# Recognition of a DUF6894 domain by a nanobody

The target is a DUF6894 domain-containing protein from Rhizobiaceae, and the sequence used may be a single domain of it. Its binding site spans a helical surface and neighbouring loops, mixing acidic, basic and nonpolar side chains. The binder is a nanobody (VHH) of 122 residues.

Target sequence: MPRFFFHILTRTNIIRDEEGTDLTDLGAARSEAIKDARGMMSMAIREGRDLSHRHIEICDAVGTLLLKVAFSEAYEPGD

Starting nanobody: QVQLVESGGGSVQAGGSLRLSCAASGSSFSILRLGWYRQAPGKQRELVAAISSGFYTSYADFVKGRFTISRDNAKNTVYLQMNSLKPEDTAVYYCKAQDYLLLDDDDDYDYWGQGTQVTVSS

In silico complex, binder last:
Amino acid sequence: MPRFFFHILTRTNIIRDEEGTDLTDLGAARSEAIKDARGMMSMAIREGRDLSHRHIEICDAVGTLLLKVAFSEAYEPGD
Amino acid sequence: QVQLVESGGGSVQAGGSLRLSCAASGSSFSILRLGWYRQAPGKQRELVAAISSGFYTSYADFVKGRFTISRDNAKNTVYLQMNSLKPEDTAVYYCKAQDYLLLDDDDDYDYWGQGTQVTVSS
């Protein structure tokens, strides 16, 4: 099962994922990243904080960037 | 601020089992990435197991199915069930959490417990 690394890019920093997560494929990794972003934004909003500028970089075990997910993708576009 | 307190360590004979617990406070536990690390005397701290907010896991190769990480979000607790213990597993075991709610200019997103000793006798 491949291991994916979910680094969080803030305005000034990178919060690195040192542990990784074993997931079936990149689609599963994207779904996990979306759920993580949604959870973080939900908690941040309750504390009056806006994290929508952050991104998650999904990397493989050798550090290759596979996908970049904006926190703003965690909610449906619309009204 | 996240505070982590490990428990469940102790001495056991080879082949035995232990269950470590790590209680977290002062955080939004359900979104934390959580892990267990260990450090034997004279060695570097090494990853044992990690668990995502979505309950997905990763394990170090030396675990070989002997350990299981789990989390209980209702109790703000992460666990490490250790079976088939070997003398080589003797170490201080540390709980780690990464708090993603910190503002942009913070430089330490990692929180560590004080550790719990596991000793496995042959």

Numbering runs sequentially along each chain and follows no antibody scheme. All structures and outcomes here are computed, and none is measured. Each design is made from the baseline, the best design up to that point, and compared with it.

In the starting complex, the binder's CDR2 lies along the target's Thr21 to Leu23 and reaches the helical Glu32 and Asp36. Binder framework residues surround the target's Glu19, while CDR3 covers target residues including Ile15, Met40 and Met43.

Design 1. The substitution p.Leu101Ile in the binder is expected to leave affinity for the target about the same. In CDR3, Leu101 rests against the target's Met43 and Ala44, and its backbone hydrogen-bonds to target Arg49. Isoleucine retains only the contact with Met43. The lost contacts carry no evident cost, which suggests some latitude in the shape of this hydrophobic side chain. The baseline keeps leucine.

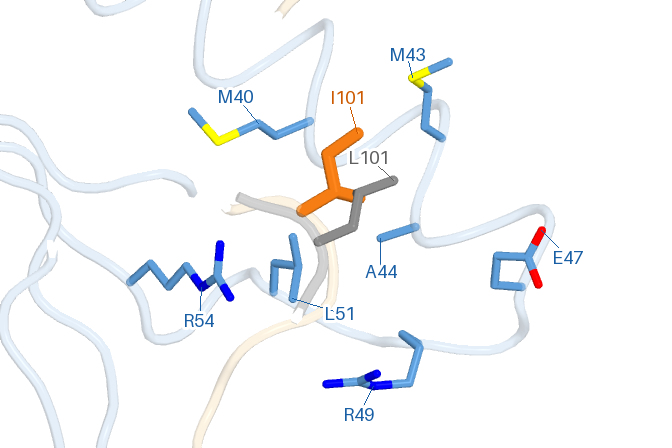
The p.Leu101Ile site with target Met43, Ala44 and Arg49, showing the old side chain in gray, the new one in orange and target residues in blue. Each close-up shows one of several predicted models, with close polar atoms joined by dashes; some don't hold up in repeat predictions, and the text doesn't count them.

Design 2. Our model suggests that p.Tyr109Met hinders recognition of the target. Tyr109, in CDR3, lies against the target's Ile15 and hydrogen-bonds to its Asn13. Methionine still reaches Ile15 but makes no such bond. The cost may come from losing the hydroxyl or from exchanging a rigid ring for a flexible chain. Tyrosine stays.

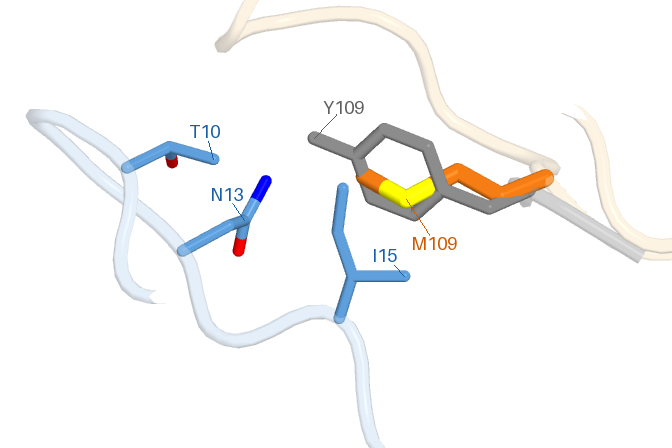
The p.Tyr109Met substitution near target Thr10, Asn13 and Ile15.

Design 3. For the p.Gly54Phe variant, predicted binding to the target deteriorates. Gly54 of CDR2 only grazes the target's Glu32, whereas phenylalanine presses against its Lys35 and Asp36. Elsewhere, binder Leu101 gains contact with target Met40, but binder Asp104 loses its backbone hydrogen bonds to target Thr12 and Asn13. A nonpolar ring is plausibly a poor partner for this charged stretch of helix, and it is not retained.

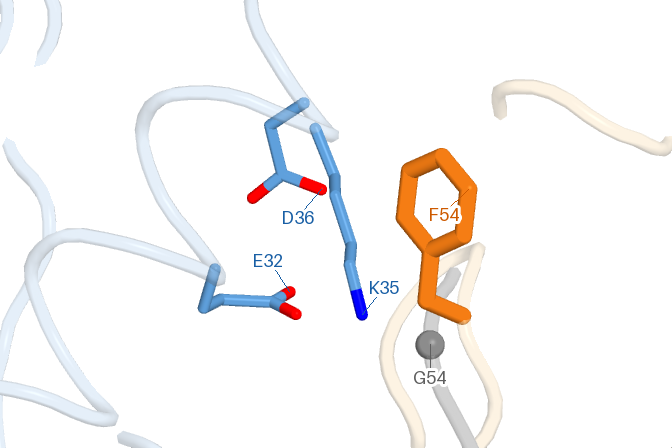
The p.Gly54Phe substitution beside target Glu32, Lys35 and Asp36.

Design 4. The pair p.Ser58Gly + p.Tyr59Arg in the binder's CDR2 is expected to lower affinity for the target. Ser58 contacts the target's Arg3 and hydrogen-bonds to the backbone of its Glu19 and Gly20; glycine gives up these bonds and makes only marginal contact. Arg59 preserves the backbone bond that Tyr59 makes to target Arg3, though it brings one positive charge near another. The missing serine hydroxyl is a likely cause, but the two effects cannot be separated. Neither substitution is kept.

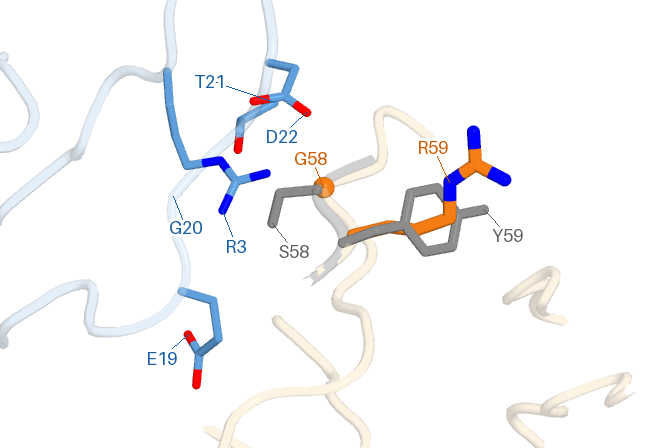
The p.Ser58Gly + p.Tyr59Arg substitutions with target Arg3, Glu19, Gly20 and Asp22.

Design 5. Our model suggests that p.Asp104Glu has little effect on recognition of the target. Asp104, in CDR3, contacts the target's Arg11 and hydrogen-bonds to its His53. The longer glutamate exchanges these for a salt bridge with target Arg54, while the backbone bonds to target Thr12 and Asn13 survive. Binder Leu102, however, loses its backbone bond to that same Arg54. Gains and losses appear to balance, and aspartate remains.

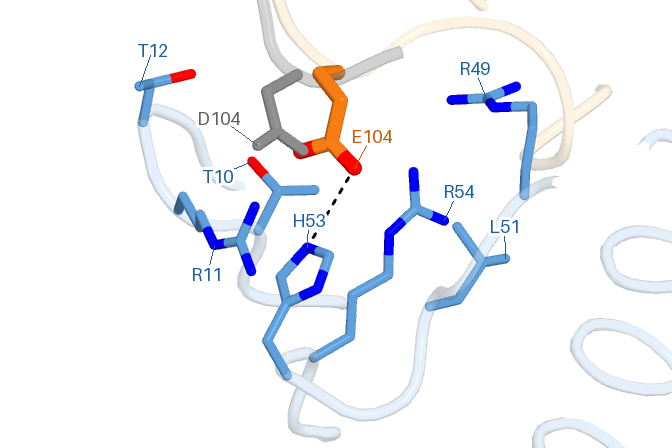
The p.Asp104Glu substitution among target Arg11, Thr12, His53 and Arg54.

Design 6. For the p.Gln98Arg variant, predicted binding to the target improves. Arginine at this CDR3 position keeps glutamine's hydrogen bond to the backbone of target Arg16 but loses its contact with target Ile15. Nearby, binder Leu103 settles against the target's Ile8, Ile15 and Arg54, while binder Tyr100 leaves Ile15 and binder Arg33 leaves target Asp17. The gain may reflect this rearrangement, or added positive charge near the target's acidic Asp17 to Glu19 stretch, although Arg98 forms no salt bridge. This design becomes the baseline.

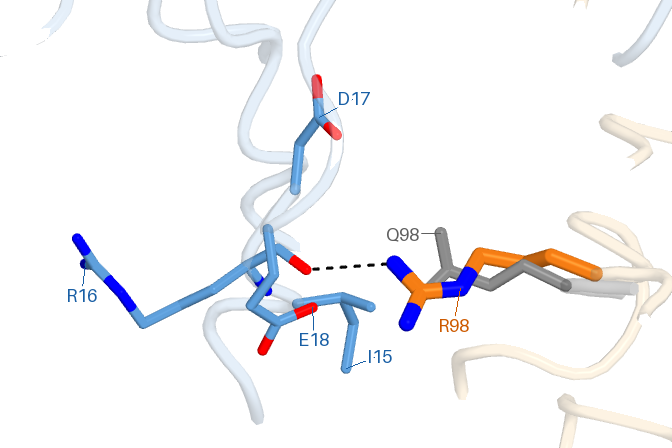
The p.Gln98Arg substitution beside target Ile15, Arg16, Asp17 and Glu18.

Design 7. The pair p.Arg33Lys + p.Ser53Thr in the binder is expected to lower affinity for the target. In the new baseline, Arg33 of CDR1 forms a salt bridge with the target's Glu19 and hydrogen-bonds to its Thr21 and Gly20 backbone. Lysine pairs with target Asp17 and Glu19 but loses the bonds to Gly20 and Thr21. In CDR2, Thr53 hydrogen-bonds to target Asp36 just as serine does. The contacts point toward position 33 without isolating it, and the pair is set aside.

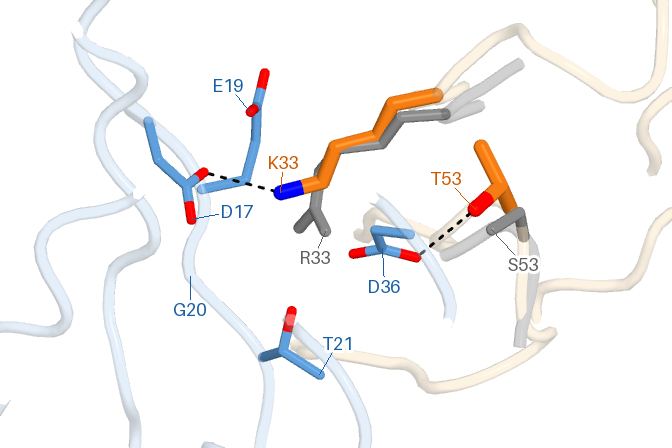
The p.Arg33Lys + p.Ser53Thr substitutions with target Asp17, Glu19, Gly20, Thr21 and Asp36.

Design 8. Our model suggests that p.Tyr100Trp + p.Tyr109Phe hinders recognition of the target. Tryptophan keeps Tyr100's contacts with the target's Ile8 and Met40 but loses the backbone bond to its Arg54. Phe109 rests on target Ile15, as tyrosine does in this baseline. Binder Leu103 shifts from the target's Ile8 and Ile15 toward its Glu47 and Arg49, and binder Leu101 loses its backbone bond to Arg49. The larger indole may displace CDR3, though either substitution could contribute. Both tyrosines stay.

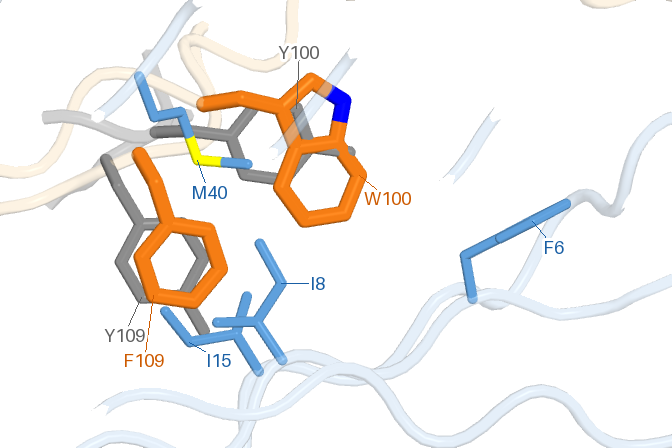
The p.Tyr100Trp + p.Tyr109Phe substitutions against target Phe6, Ile8, Ile15 and Met40.

Design 9. For the p.Lys96Asp + p.Leu103Met variant, predicted binding to the target deteriorates sharply. In the baseline's CDR3, Lys96 forms a salt bridge with the target's Glu19, and Leu103 contacts its Ile8, Thr10, Ile15 and Arg54. The variant cannot be placed reliably on the target, so its contacts are unknown. Facing Glu19 with another carboxylate would turn attraction into repulsion, a plausible cause that this pair cannot establish. The baseline is unchanged.

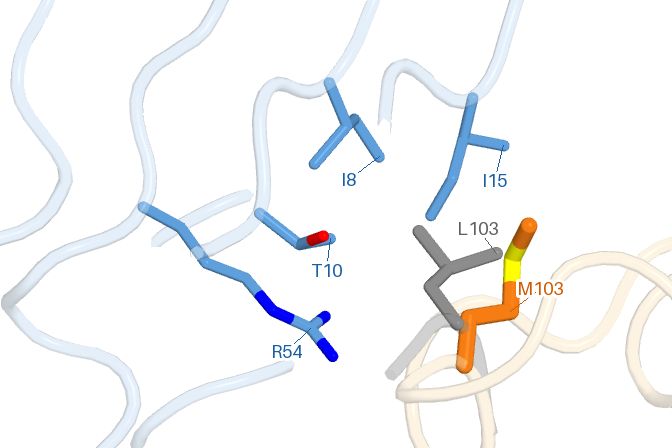
The site of p.Leu103Met with target Ile8, Thr10, Ile15 and Arg54.

Design 10. The substitution p.Gly54Ile in the binder is expected to lower affinity for the target. Where glycine scarcely reaches the helix, isoleucine lies against the target's Glu32 and Lys35. As with phenylalanine, added contact brings no benefit, perhaps because hydrocarbon screens charged groups from water without offering hydrogen bonds in return. Isoleucine is not kept.

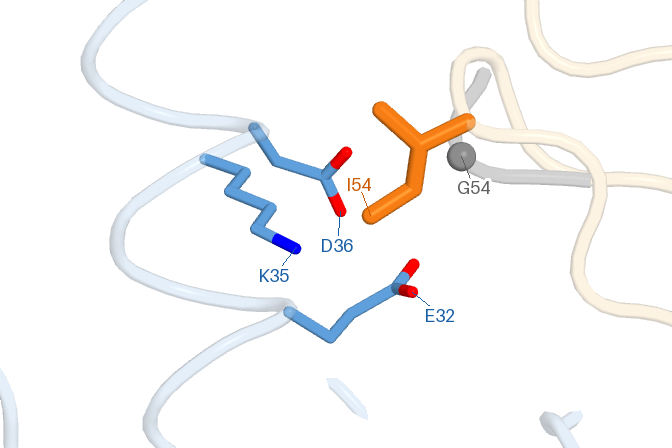
The p.Gly54Ile substitution facing target Glu32, Lys35 and Asp36.

Design 11. Our model suggests that p.Arg98Asn + p.Asp104Trp severely hinders recognition of the target. Asn98 loses arginine's bond to the backbone of target Arg16 and only brushes target Glu19. Asp104, which in this baseline hydrogen-bonds to the target's Thr10 and forms a salt bridge with its Arg54, gives way to a tryptophan that leans on target Arg49. Binder Leu101 also loses its backbone bond to Arg49. Each substitution removes a charge that appears to suit its surroundings, so either or both may be responsible. Neither is retained.

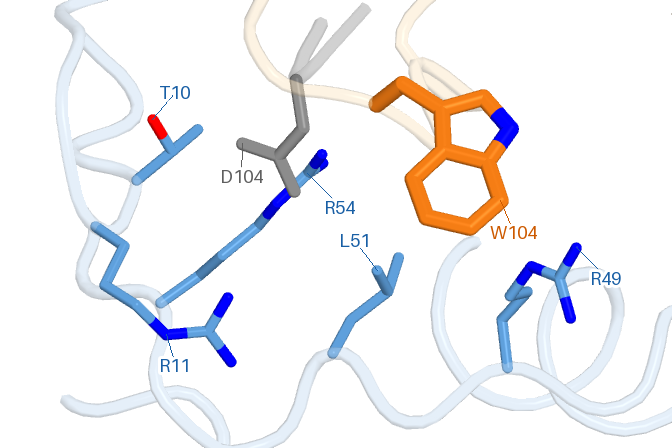
The p.Asp104Trp substitution among target Thr10, Arg11, Arg49 and Arg54.

Design 12. For the p.Ser53Thr + p.Gly54Asn variant, predicted binding to the target improves. Thr53 preserves serine's hydrogen bond to the target's Asp36. Asn54, unlike glycine, lies against target Glu32 and Lys35 and hydrogen-bonds to both Glu32 and Asp36. This seems to outweigh the loss of binder Leu103's contact with target Ile8 and binder Asp104's bond to target Thr10. An amide can donate hydrogen bonds to carboxylates, which phenylalanine and isoleucine side chains cannot, although threonine may share the credit. Both substitutions enter the baseline.

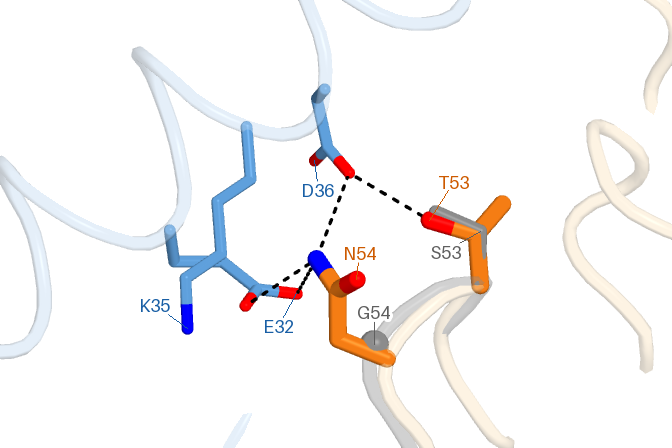
The p.Ser53Thr + p.Gly54Asn substitutions along target Glu32, Lys35 and Asp36.

Design 13. On its own, p.Arg33Lys in the binder is expected to lower affinity for the target. Lysine keeps the salt bridge with the target's Glu19 and the bond to its Gly20 backbone, and adds a salt bridge with its Asp17, but loses target Thr21. That bond is also missing in design 7. Charge alone therefore seems insufficient: arginine's broad guanidinium group may span this loop better than a single amino group. Arginine stays.

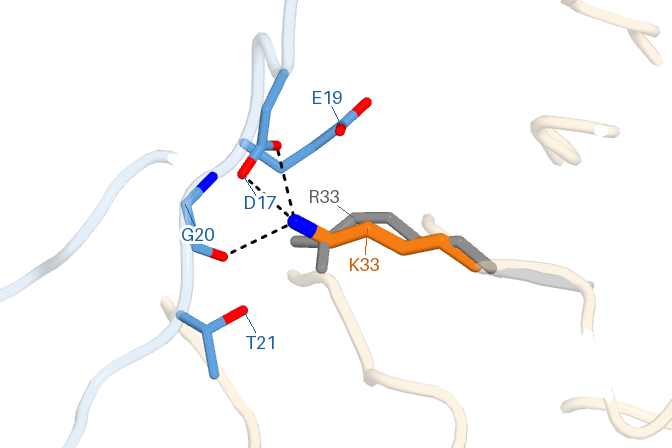
The p.Arg33Lys substitution beside target Asp17, Glu19, Gly20 and Thr21.

Design 14. Our model suggests that p.Ala50His + p.Lys96Tyr strongly hinders recognition of the target. His50 in CDR2 touches the target's Glu19, as alanine does, and Tyr96 replaces lysine's salt bridge to Glu19 with simple contact. Binder Arg98 now pairs with Glu19, but binder Arg33 moves from it to target Asp17, and binder Ser58 loses its bond to the Glu19 backbone. Two rings probably crowd this glutamate and disrupt its polar network, though their shares are unresolved. The pair is not carried forward.

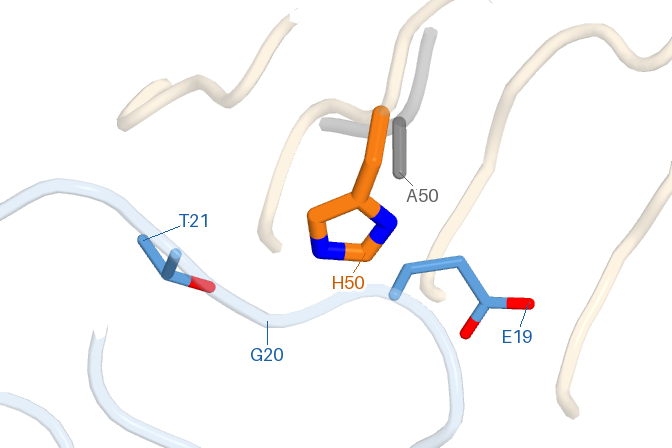
The p.Ala50His substitution next to target Glu19, Gly20 and Thr21.

Design 15. For the p.Leu103Pro variant, predicted binding to the target improves. In this baseline, Leu103 of CDR3 makes only faint contact with the target's Arg49 and Arg54, and proline does the same, so the contacts do not explain the gain. Proline restricts backbone rotation and might steady the loop in its bound shape. It joins the baseline.

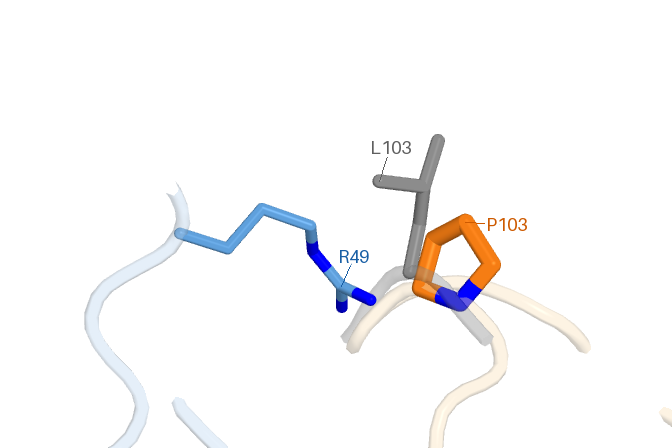
The p.Leu103Pro substitution near target Arg49.

Design 16. The substitution p.Ser28Tyr in the binder is expected to leave affinity for the target essentially intact. Serine and tyrosine at this CDR1 position both touch the target's Met43. The ring finds no new partner, suggesting a tolerant position at the edge of the interface. Serine is kept.

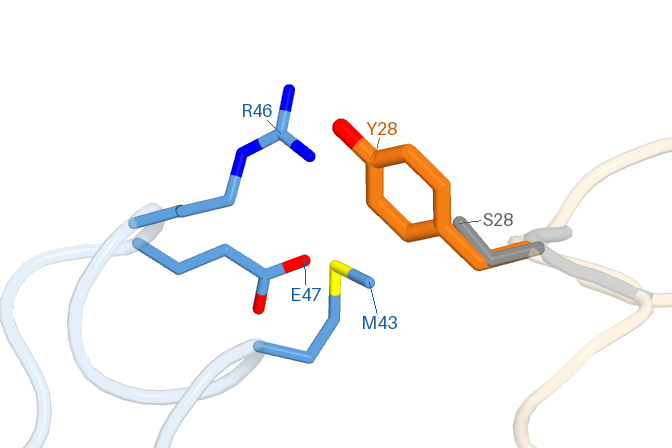
The p.Ser28Tyr substitution near target Met43, Arg46 and Glu47.

The best design overall is design 15, which carries p.Ser53Thr + p.Gly54Asn + p.Gln98Arg + p.Leu103Pro. It is predicted to bind far better than the starting nanobody, and its interface is modelled with confidence.

Final nanobody: QVQLVESGGGSVQAGGSLRLSCAASGSSFSILRLGWYRQAPGKQRELVAAISTNFYTSYADFVKGRFTISRDNAKNTVYLQMNSLKPEDTAVYYCKARDYLLPDDDDDYDYWGQGTQVTVSS

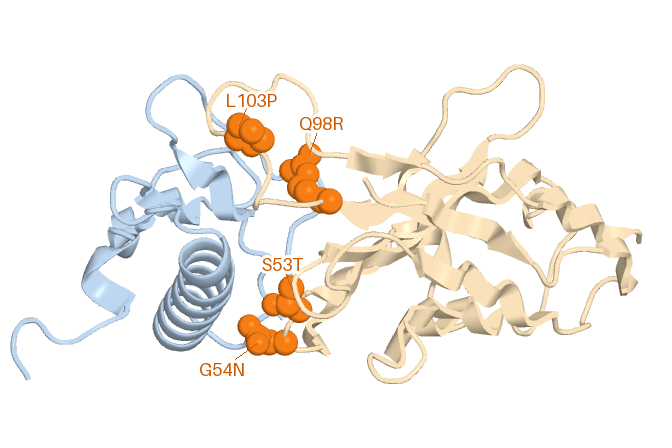
The whole final complex, with the target in pale blue, the binder in pale orange and side chains that differ from the start as orange spheres.

The predictions favor a binder that meets the target's acidic loop with positive charge and well-placed hydrogen bonds. Binder Arg33 and Lys96 pair with target Glu19, while Tyr37, Leu47, Ala50 and Ser58 of the binder surround it, and Arg98 bonds to the target backbone nearby. Against the target's Glu32 and Asp36, the predictions favor compact hydrogen-bond donors, here binder Ser52, Thr53 and Asn54.

In CDR3, the favored arrangement places Tyr100, Leu101 and Tyr109 over the nonpolar patch formed by target Ile8, Ile15, Met40, Met43 and Ala44. Proline is preferred to leucine at binder position 103, and either acidic residue serves at 104, near target Arg54. Binder positions 28 and 101 tolerate the substitutions tried.

The predictions disfavor large nonpolar side chains at binder position 54, lysine at 33 and methionine at 109. Evidence from paired substitutions also argues against stripping the hydroxyl from 58 or enlarging the ring at 100. The largest predicted losses come from pairs that remove the charge at 96, or at both 98 and 104.